# Fitting a minibinder to the helix and strand of an ACT domain

A helix lying beside an exposed β-strand poses a mixed chemical problem. Nonpolar side chains must be covered without being crowded, while backbone groups need hydrogen-bond partners to replace the water they lose. Such a site was offered by the target, an ACT domain-containing protein from Oscillibacter sp. All structures and binding effects described here were computed, not measured.

Target sequence: MVQPFNNMRSGRIITFYSLLKDKPGVLSTVLSLFAASGANILTINQSIPTNGCAAVTISAETSDMTVALDEMVERIISEREIIKFEILAG

Starting 92-residue minibinder: SDVEEVVLEARSFNEAARKLLKEVRKRRAKRLRVTVIFIDEDGEPEEVRSGVIDAEELRRRIAGASEEEAIGAALAFLSRAFYRSHRRALAQ

Predicted complex (target, then binder):
């Protein structure tokens, strides 16, 4: 079994950028997917919504995830109201 | 009169969310003024955030929800409460 990608990447903390529609429940759905994947969210920083969209930066510990990092990202991107979701290179 | 104050210590937003769920489920207050003391690996305070949570609405959102869905809802409510409190502090 190949180790999950997150264990090989910059230690334990990864920062994610999401651009999502500013509607009730959209952020909750993203955060539910983090929780379901075993990601441990350390910080959430939300911008002022612009043109009905909000940017949210999430930093999470990923070393104990039960789902591969790219699989979690794919599930999040597949959600209807998510415009963009990506790992920040730094 | 329907606002209760809650202070939580947590090492992460996930832990804060789990503790918030416990408080929301056992209390009847309509709103909670939640203060989260974020602590580091050594147990030392790193950051303090506070905000007002519509606990009545959160209870409705988590009724019948899976634990992961409930955690997601609590995380979103915390994020919103902290954002709104920050904006009020800046505006005075």
């Amino acid at each position: 079994m190949v180790q999950p990608f997150n264990n090989m990447r910059s230690g334990r903390i990864i920062t994610f950028y999401s651009l999502l529609k500013d509607k009730p429940g959209v952020l909750s759905t993203v955060l539910s997917l983090f929780a379901a994947s075993g990601a441990n969210i350390l910080t959430i920083n939300q911008s002022i919504p612009t043109n009905g969209c909000a940017a949210v930066t999430i930093s999470a510990e990923t070393s104990d995830m039960t789902v591969a990092l790219d699989e979690m990202v794919e599930r999040i991107i597949s959600e209807r109201e998510i415009i963009k979701f990506e790992i920040l290179a730094g | 009169s329907d606002v209760e104050e809650v202070v939580l210590e947590a090492r992460s937003f996930n832990e804060a969310a789990r503790k918030l769920l416990k408080e929301v489920r056992k209390r009847r207050a309509k709103r909670l003024r939640v203060t989260v003391i974020f602590i580091d690996e050594d147990g030392e305070p790193e950051e303090v955030r506070s905000g007002v949570i519509d606990a009545e609405e959160l209870r409705r959102r988590i009724a019948g929800a899976s634990e992961e869905e409930a955690i997601g809802a609590a995380l979103a409510f915390l994020s919103r409460a902290f954002y709104r409190s920050h904006r009020r502090a800046l505006a005075q």

The binder's Ser12, Phe13 and Asn14, at the entry to helix 1, met the target strand around Asn40 to Ile44. Its helix 3 lay across the target helix spanning Leu27 to Ala36. Each mutant was compared with its parent, the best design up to that point. Substitutions always refer to the binder.

## F13Q

Against the target, the F13Q mutant was predicted to perform worse than the parent. The binder's Phe13 had rested on target Ile41, Thr43 and Ile44, with a backbone hydrogen bond to Ile41. The mutant could not be placed reliably. Glutamine probably suited this largely nonpolar patch poorly, since its amide is costly to bury without partners.

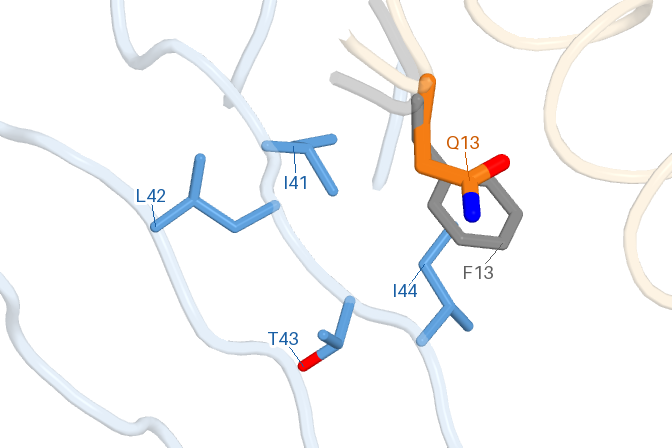
F13Q beside target Ile41 to Ile44, with the old side chain gray, the new one orange and target residues blue. Here and below, any dashes link polar atoms that lie close in one sampled model; the description keeps to bonds found in a majority of the models.

## A76K

A76K was likely, relative to the parent, detrimental to binding. Ala76 in binder helix 3 had set its methyl group against target Leu27 and Ser28. With lysine, the binding geometry became uncertain. A long, charged side chain may have been hard to accommodate where the helices approached so closely.

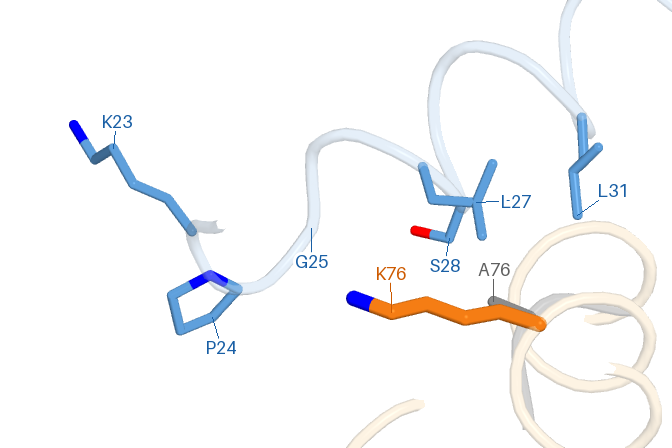
A76K with target Pro24, Leu27, Ser28, Leu31 and their neighbours.

## R61Y

Relative to the parent, R61Y made a roughly equivalent binder in the prediction. Arg61 in binder helix 2 had only grazed target Pro24 and Gly25, so it perhaps had little to lose. No dependable arrangement emerged to show what the tyrosine did, and the parent was retained.

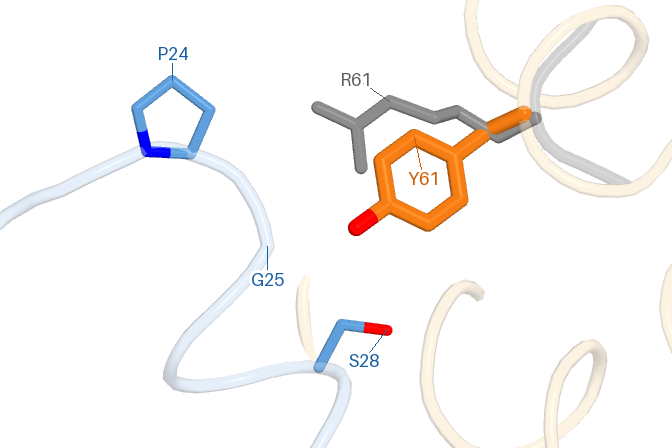
R61Y near target Pro24, Gly25 and Ser28.

## E69L and A76N

Together, E69L and A76N left the binder's predicted hold looser than the parent's. In helix 3, Glu69 had brushed target Ser32, while Ala76 had fitted against target Leu27 and Ser28. The mutant's placement was unresolved. A larger polar residue at position 76 may again have been unwelcome, but the leucine could also have contributed.

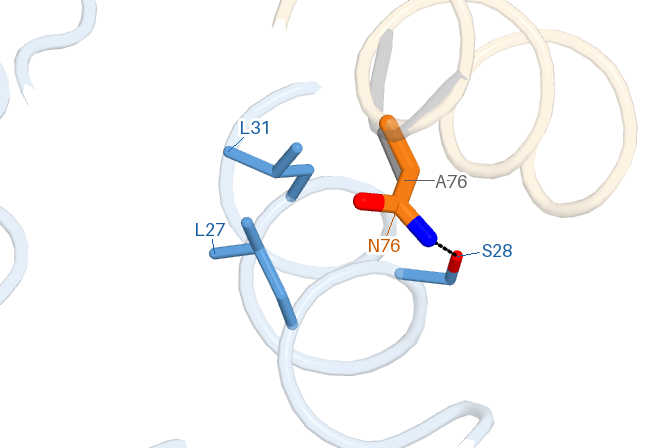
A76N beside target Leu27, Ser28 and Leu31.

## S79L

The S79L mutant performed worse than the parent in the modelling. Ser79 in binder helix 3 had lain just within reach of target Leu27, Ile44 and Gln46. Leucine matches the first two chemically, yet gave no trustworthy complex. It may have extended too far for the available space.

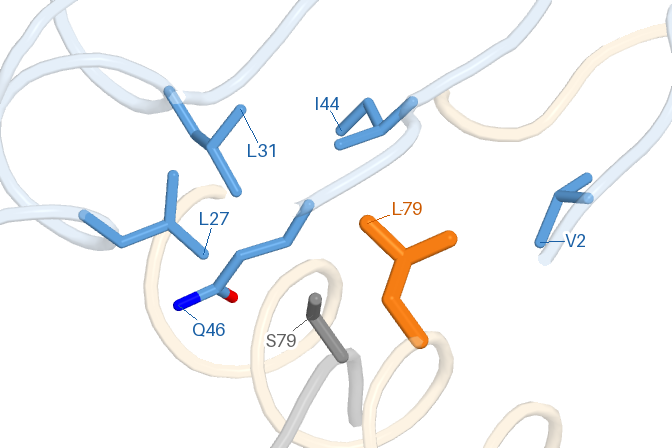
S79L among target Val2, Leu27, Leu31, Ile44 and Gln46.

## E41S and S79V

E41S with S79V was likely neutral for binding, relative to the parent. Binder loop position 41 made no lasting target contact as either glutamate or serine. Val79 nestled against target Leu27 and Ile44, which serine had only skimmed. The shorter valine thus seemed to fit where leucine had not, but the pair brought no net gain and was not kept.

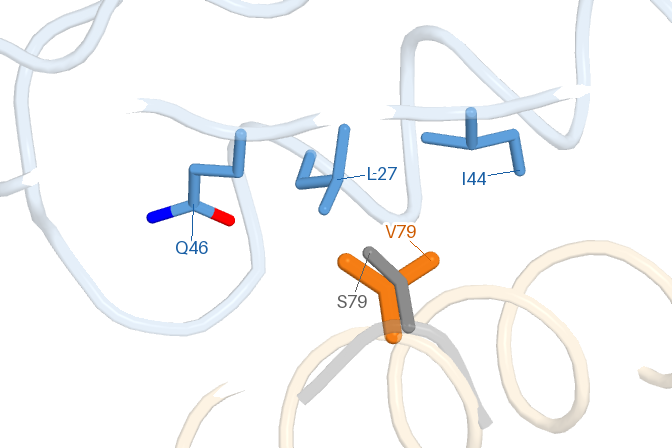
S79V with target Leu27, Ile44 and Gln46.

## N14F

Compared with the parent, N14F made a poorer predicted binder. The binder's Asn14 had leaned on target Asn40 and Ile41, hydrogen-bonding through its side chain to the backbone of Ala39 and Ile41, and through its own backbone to Ile41. The mutant had no well-defined binding mode. A phenyl ring cannot supply those side-chain bonds, and its bulk may also have obstructed the strand.

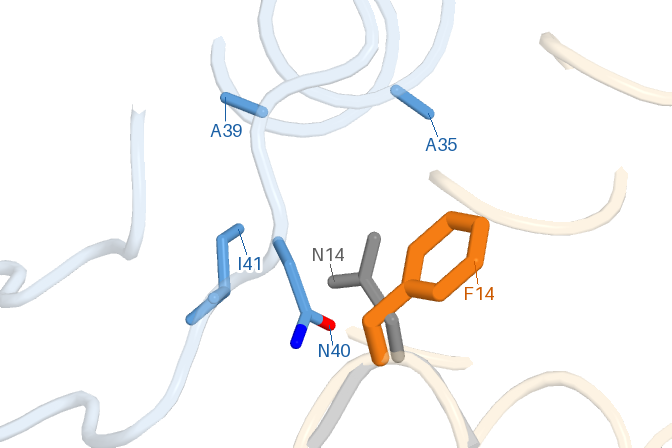
N14F laid onto the earlier design's pose, with target Ala35, Ala39, Asn40 and Ile41.

## I71H

I71H was predicted to loosen the binder's hold relative to the parent. Ile71 in binder helix 3 had covered target Ala35, whereas the histidine mutant's contacts could not be established. A flat, polar imidazole was plausibly a poorer partner than an aliphatic branch for the alanine's methyl group.

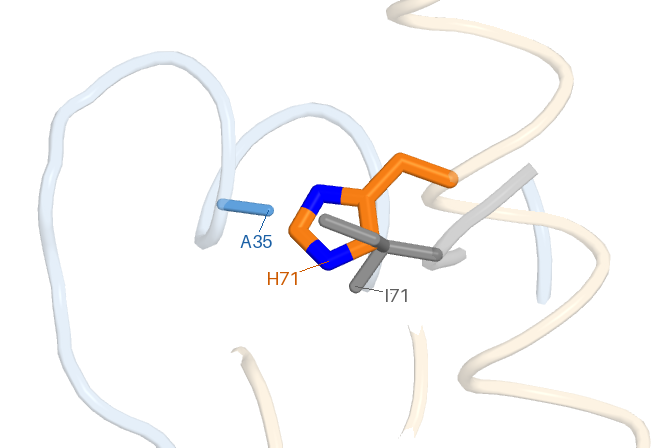
I71H next to target Ala35.

## F13D

Against the target, the F13D mutant was computed to fare worse than the parent. It exchanged the ring lying on target Ile41, Thr43 and Ile44 for a short carboxylate, and no reliable complex resulted. Read alongside F13Q, this suggested that the patch needed nonpolar cover. Burying a charge there would be especially expensive.

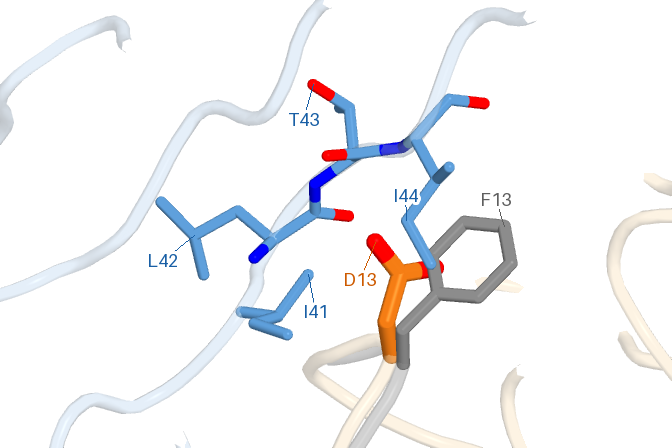
F13D laid onto the earlier design's pose, with target Ile41 to Ile44.

## E41D

E41D was expected to be neutral for binding, relative to the parent. Glu41 in the binder loop had no steady partner on the target, and the shorter aspartate only glanced off target Arg9. Opposite charges meeting so loosely in solvent often contribute little. The starting design remained the parent.

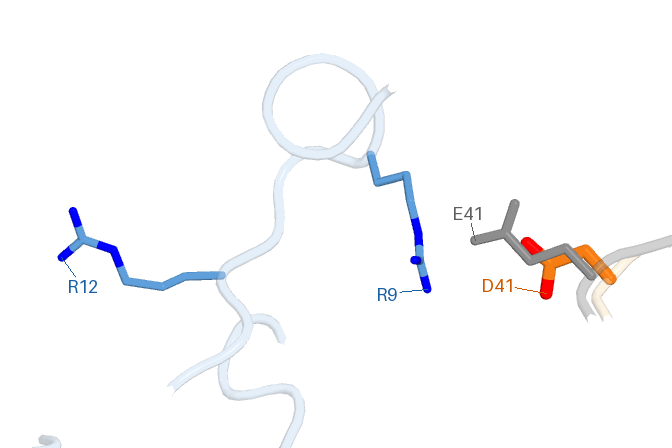
E41D near target Arg9 and Arg12.

## R61E and E68A

Relative to the parent, R61E with E68A made a far better predicted binder, and this mutant became the new parent. Binder position 61 stayed peripheral, trading a light touch on target Pro24 and Gly25 for one on Ser28. In helix 3, Glu68 had met target Ala36, while Ala68 lay against both Ala35 and Ala36.

Elsewhere, binder Phe13 gained a backbone hydrogen bond with target Leu42, and binder Arg49 bonded to the backbone of target Ile44. Removing a carboxylate from beside the alanines may have let the proteins settle closer. However, neither substitution was tested alone, so the gain belonged to the pair.

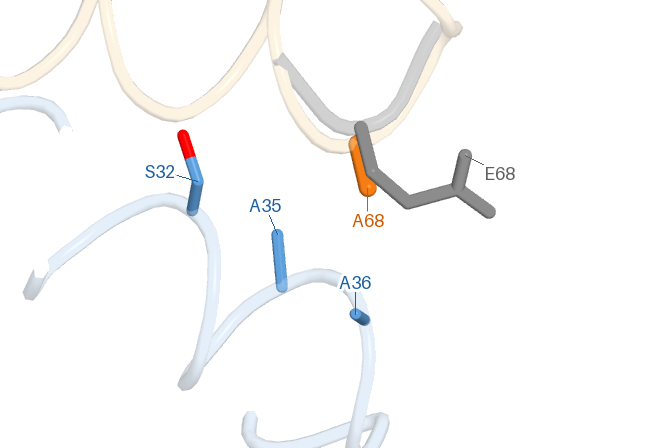
E68A facing target Ser32, Ala35 and Ala36.

## A68G and L75F

A68G with L75F left the modelled hold far looser than the parent's. In helix 3, Ala68 had contacted target Ala35 and Ala36, and Leu75 had bridged target Leu31 and Ile44. The mutant could not be positioned with confidence. Glycine removes a methyl group and tends to destabilize helices, while phenylalanine may have overfilled the space between target helix and strand. Either or both could have been responsible.

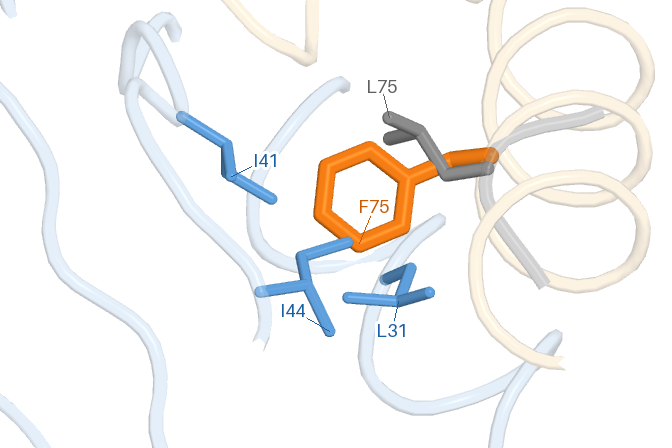
L75F laid onto the earlier design's pose, with target Leu31, Ile41 and Ile44.

## F13G and A68S

Against the target, the mutant carrying F13G and A68S was predicted to perform far worse than the parent. Binder Phe13 had covered target Ile41 through Ile44, and Ala68 had faced the target's alanines. Glycine stripped away that cover, serine put a hydroxyl opposite methyl groups, and the binding mode became unclear. Losing nonpolar contact was a plausible cause, though the blame could not be apportioned.

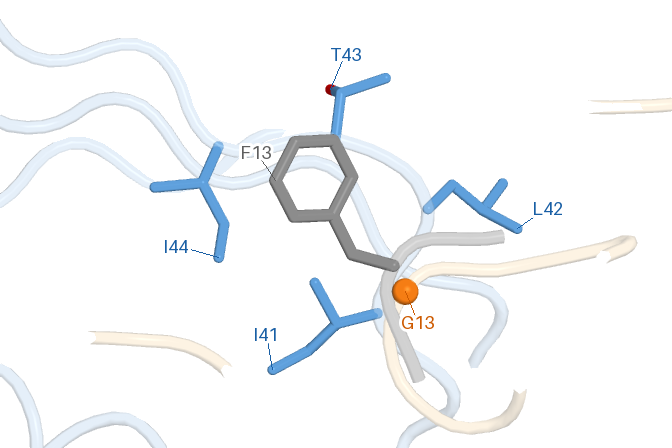
F13G with target Ile41, Leu42, Thr43 and Ile44.

## N14T

N14T was predicted to be highly beneficial for binding, relative to the parent, and was carried forward. The binder's Thr14 kept both the backbone and side-chain hydrogen bonds to target Ile41. It gave up asparagine's bond to target Ala39 and its packing on Asn40 and Ile41. The bonds from binder Phe13 to target Leu42 and from binder Arg49 to target Ile44 also disappeared.

These contacts did not explain so large a gain. Taken with N14F, the result suggested a preference for a compact side chain able to hydrogen-bond to the strand.

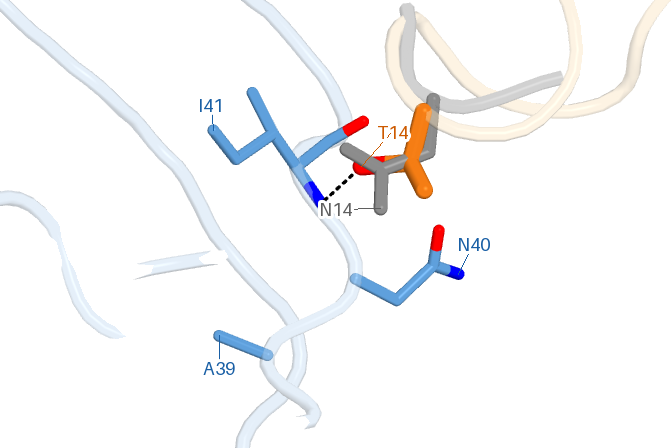
N14T beside target Ala39, Asn40 and Ile41.

## F13M

Relative to the parent, F13M made a better binder in the prediction, and this mutant became the parent in turn. The binder's Met13 still lay on target Ile41, Leu42 and Thr43, though no longer on Ile44. It kept the backbone hydrogen bond with Ile41 and restored the one with Leu42. Unlike glutamine, aspartate or glycine, methionine preserves substantial nonpolar cover, and its flexibility may have let the backbones align better than the rigid ring allowed.

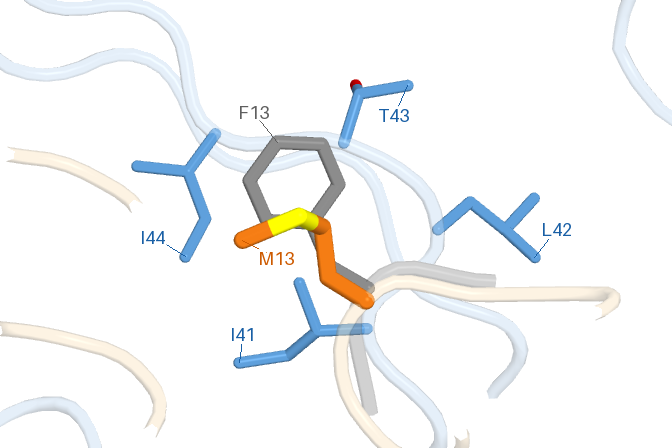
F13M against target Ile41 to Ile44.

## R87L

R87L left the predicted hold about as it was in the parent. Arg87, late in binder helix 3, had no persistent target contact, and leucine only just reached target Ile48. That meeting presumably buried too little surface to matter, and the substitution was not kept.

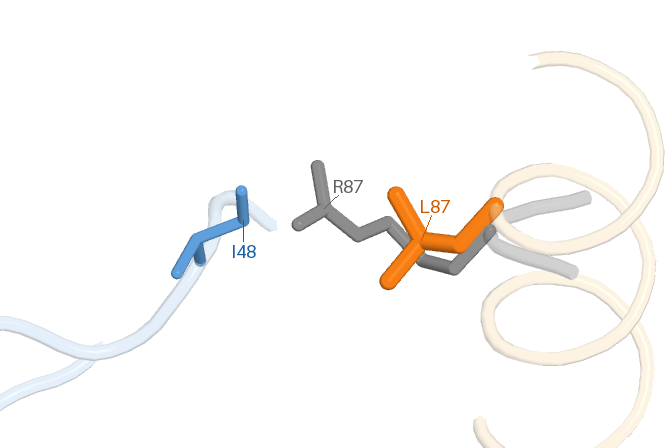
R87L near target Ile48.

## The resulting design

The best design carried F13M, N14T, R61E and E68A. It was predicted to bind far better than the starting design, with a confidently modelled interface.

Final sequence: SDVEEVVLEARSMTEAARKLLKEVRKRRAKRLRVTVIFIDEDGEPEEVRSGVIDAEELRREIAGASEAEAIGAALAFLSRAFYRSHRRALAQ

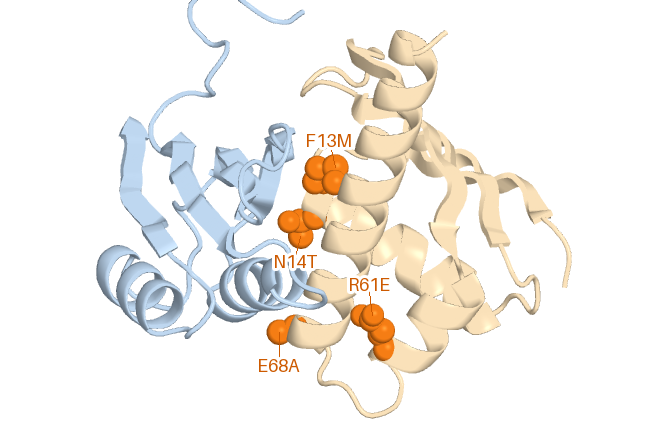
The whole final complex, with the target pale blue, the binder pale orange and side chains that differ from the start as orange spheres.

## What this target wants from a binder

Along the target strand, the predictions favored backbone pairing supported by suitable side chains. Binder Ser12 hydrogen-bonded to target Asn40 and rested on Leu42, although it was never varied. Position 13 did best with flexible, nonpolar methionine, and position 14 with compact threonine bonded to the backbone of target Ile41. Polar or charged residues at 13 and an aromatic ring at 14 were disfavored.

Along binder helix 3, the predictions favored small or aliphatic residues: Ala68 against target Ala35 and Ala36, Ile71 on Ala35, Leu75 between Leu31 and Ile44, and Ala76 against Leu27 and Ser28. Binder Ser79 on target Ile44 and binder Tyr83 on target Gln46 completed this face. Histidine at 71, lysine at 76 and leucine at 79 were each disfavored alone, while the evidence at 68 and 75 came only from paired substitutions, as did the support for Glu61.

Changes at peripheral binder positions 41 and 87 offered no evident gain. Overall, the predictions favored satisfying the strand's backbone and covering the neighbouring nonpolar surface, while keeping excess bulk and charge out of the closest contacts.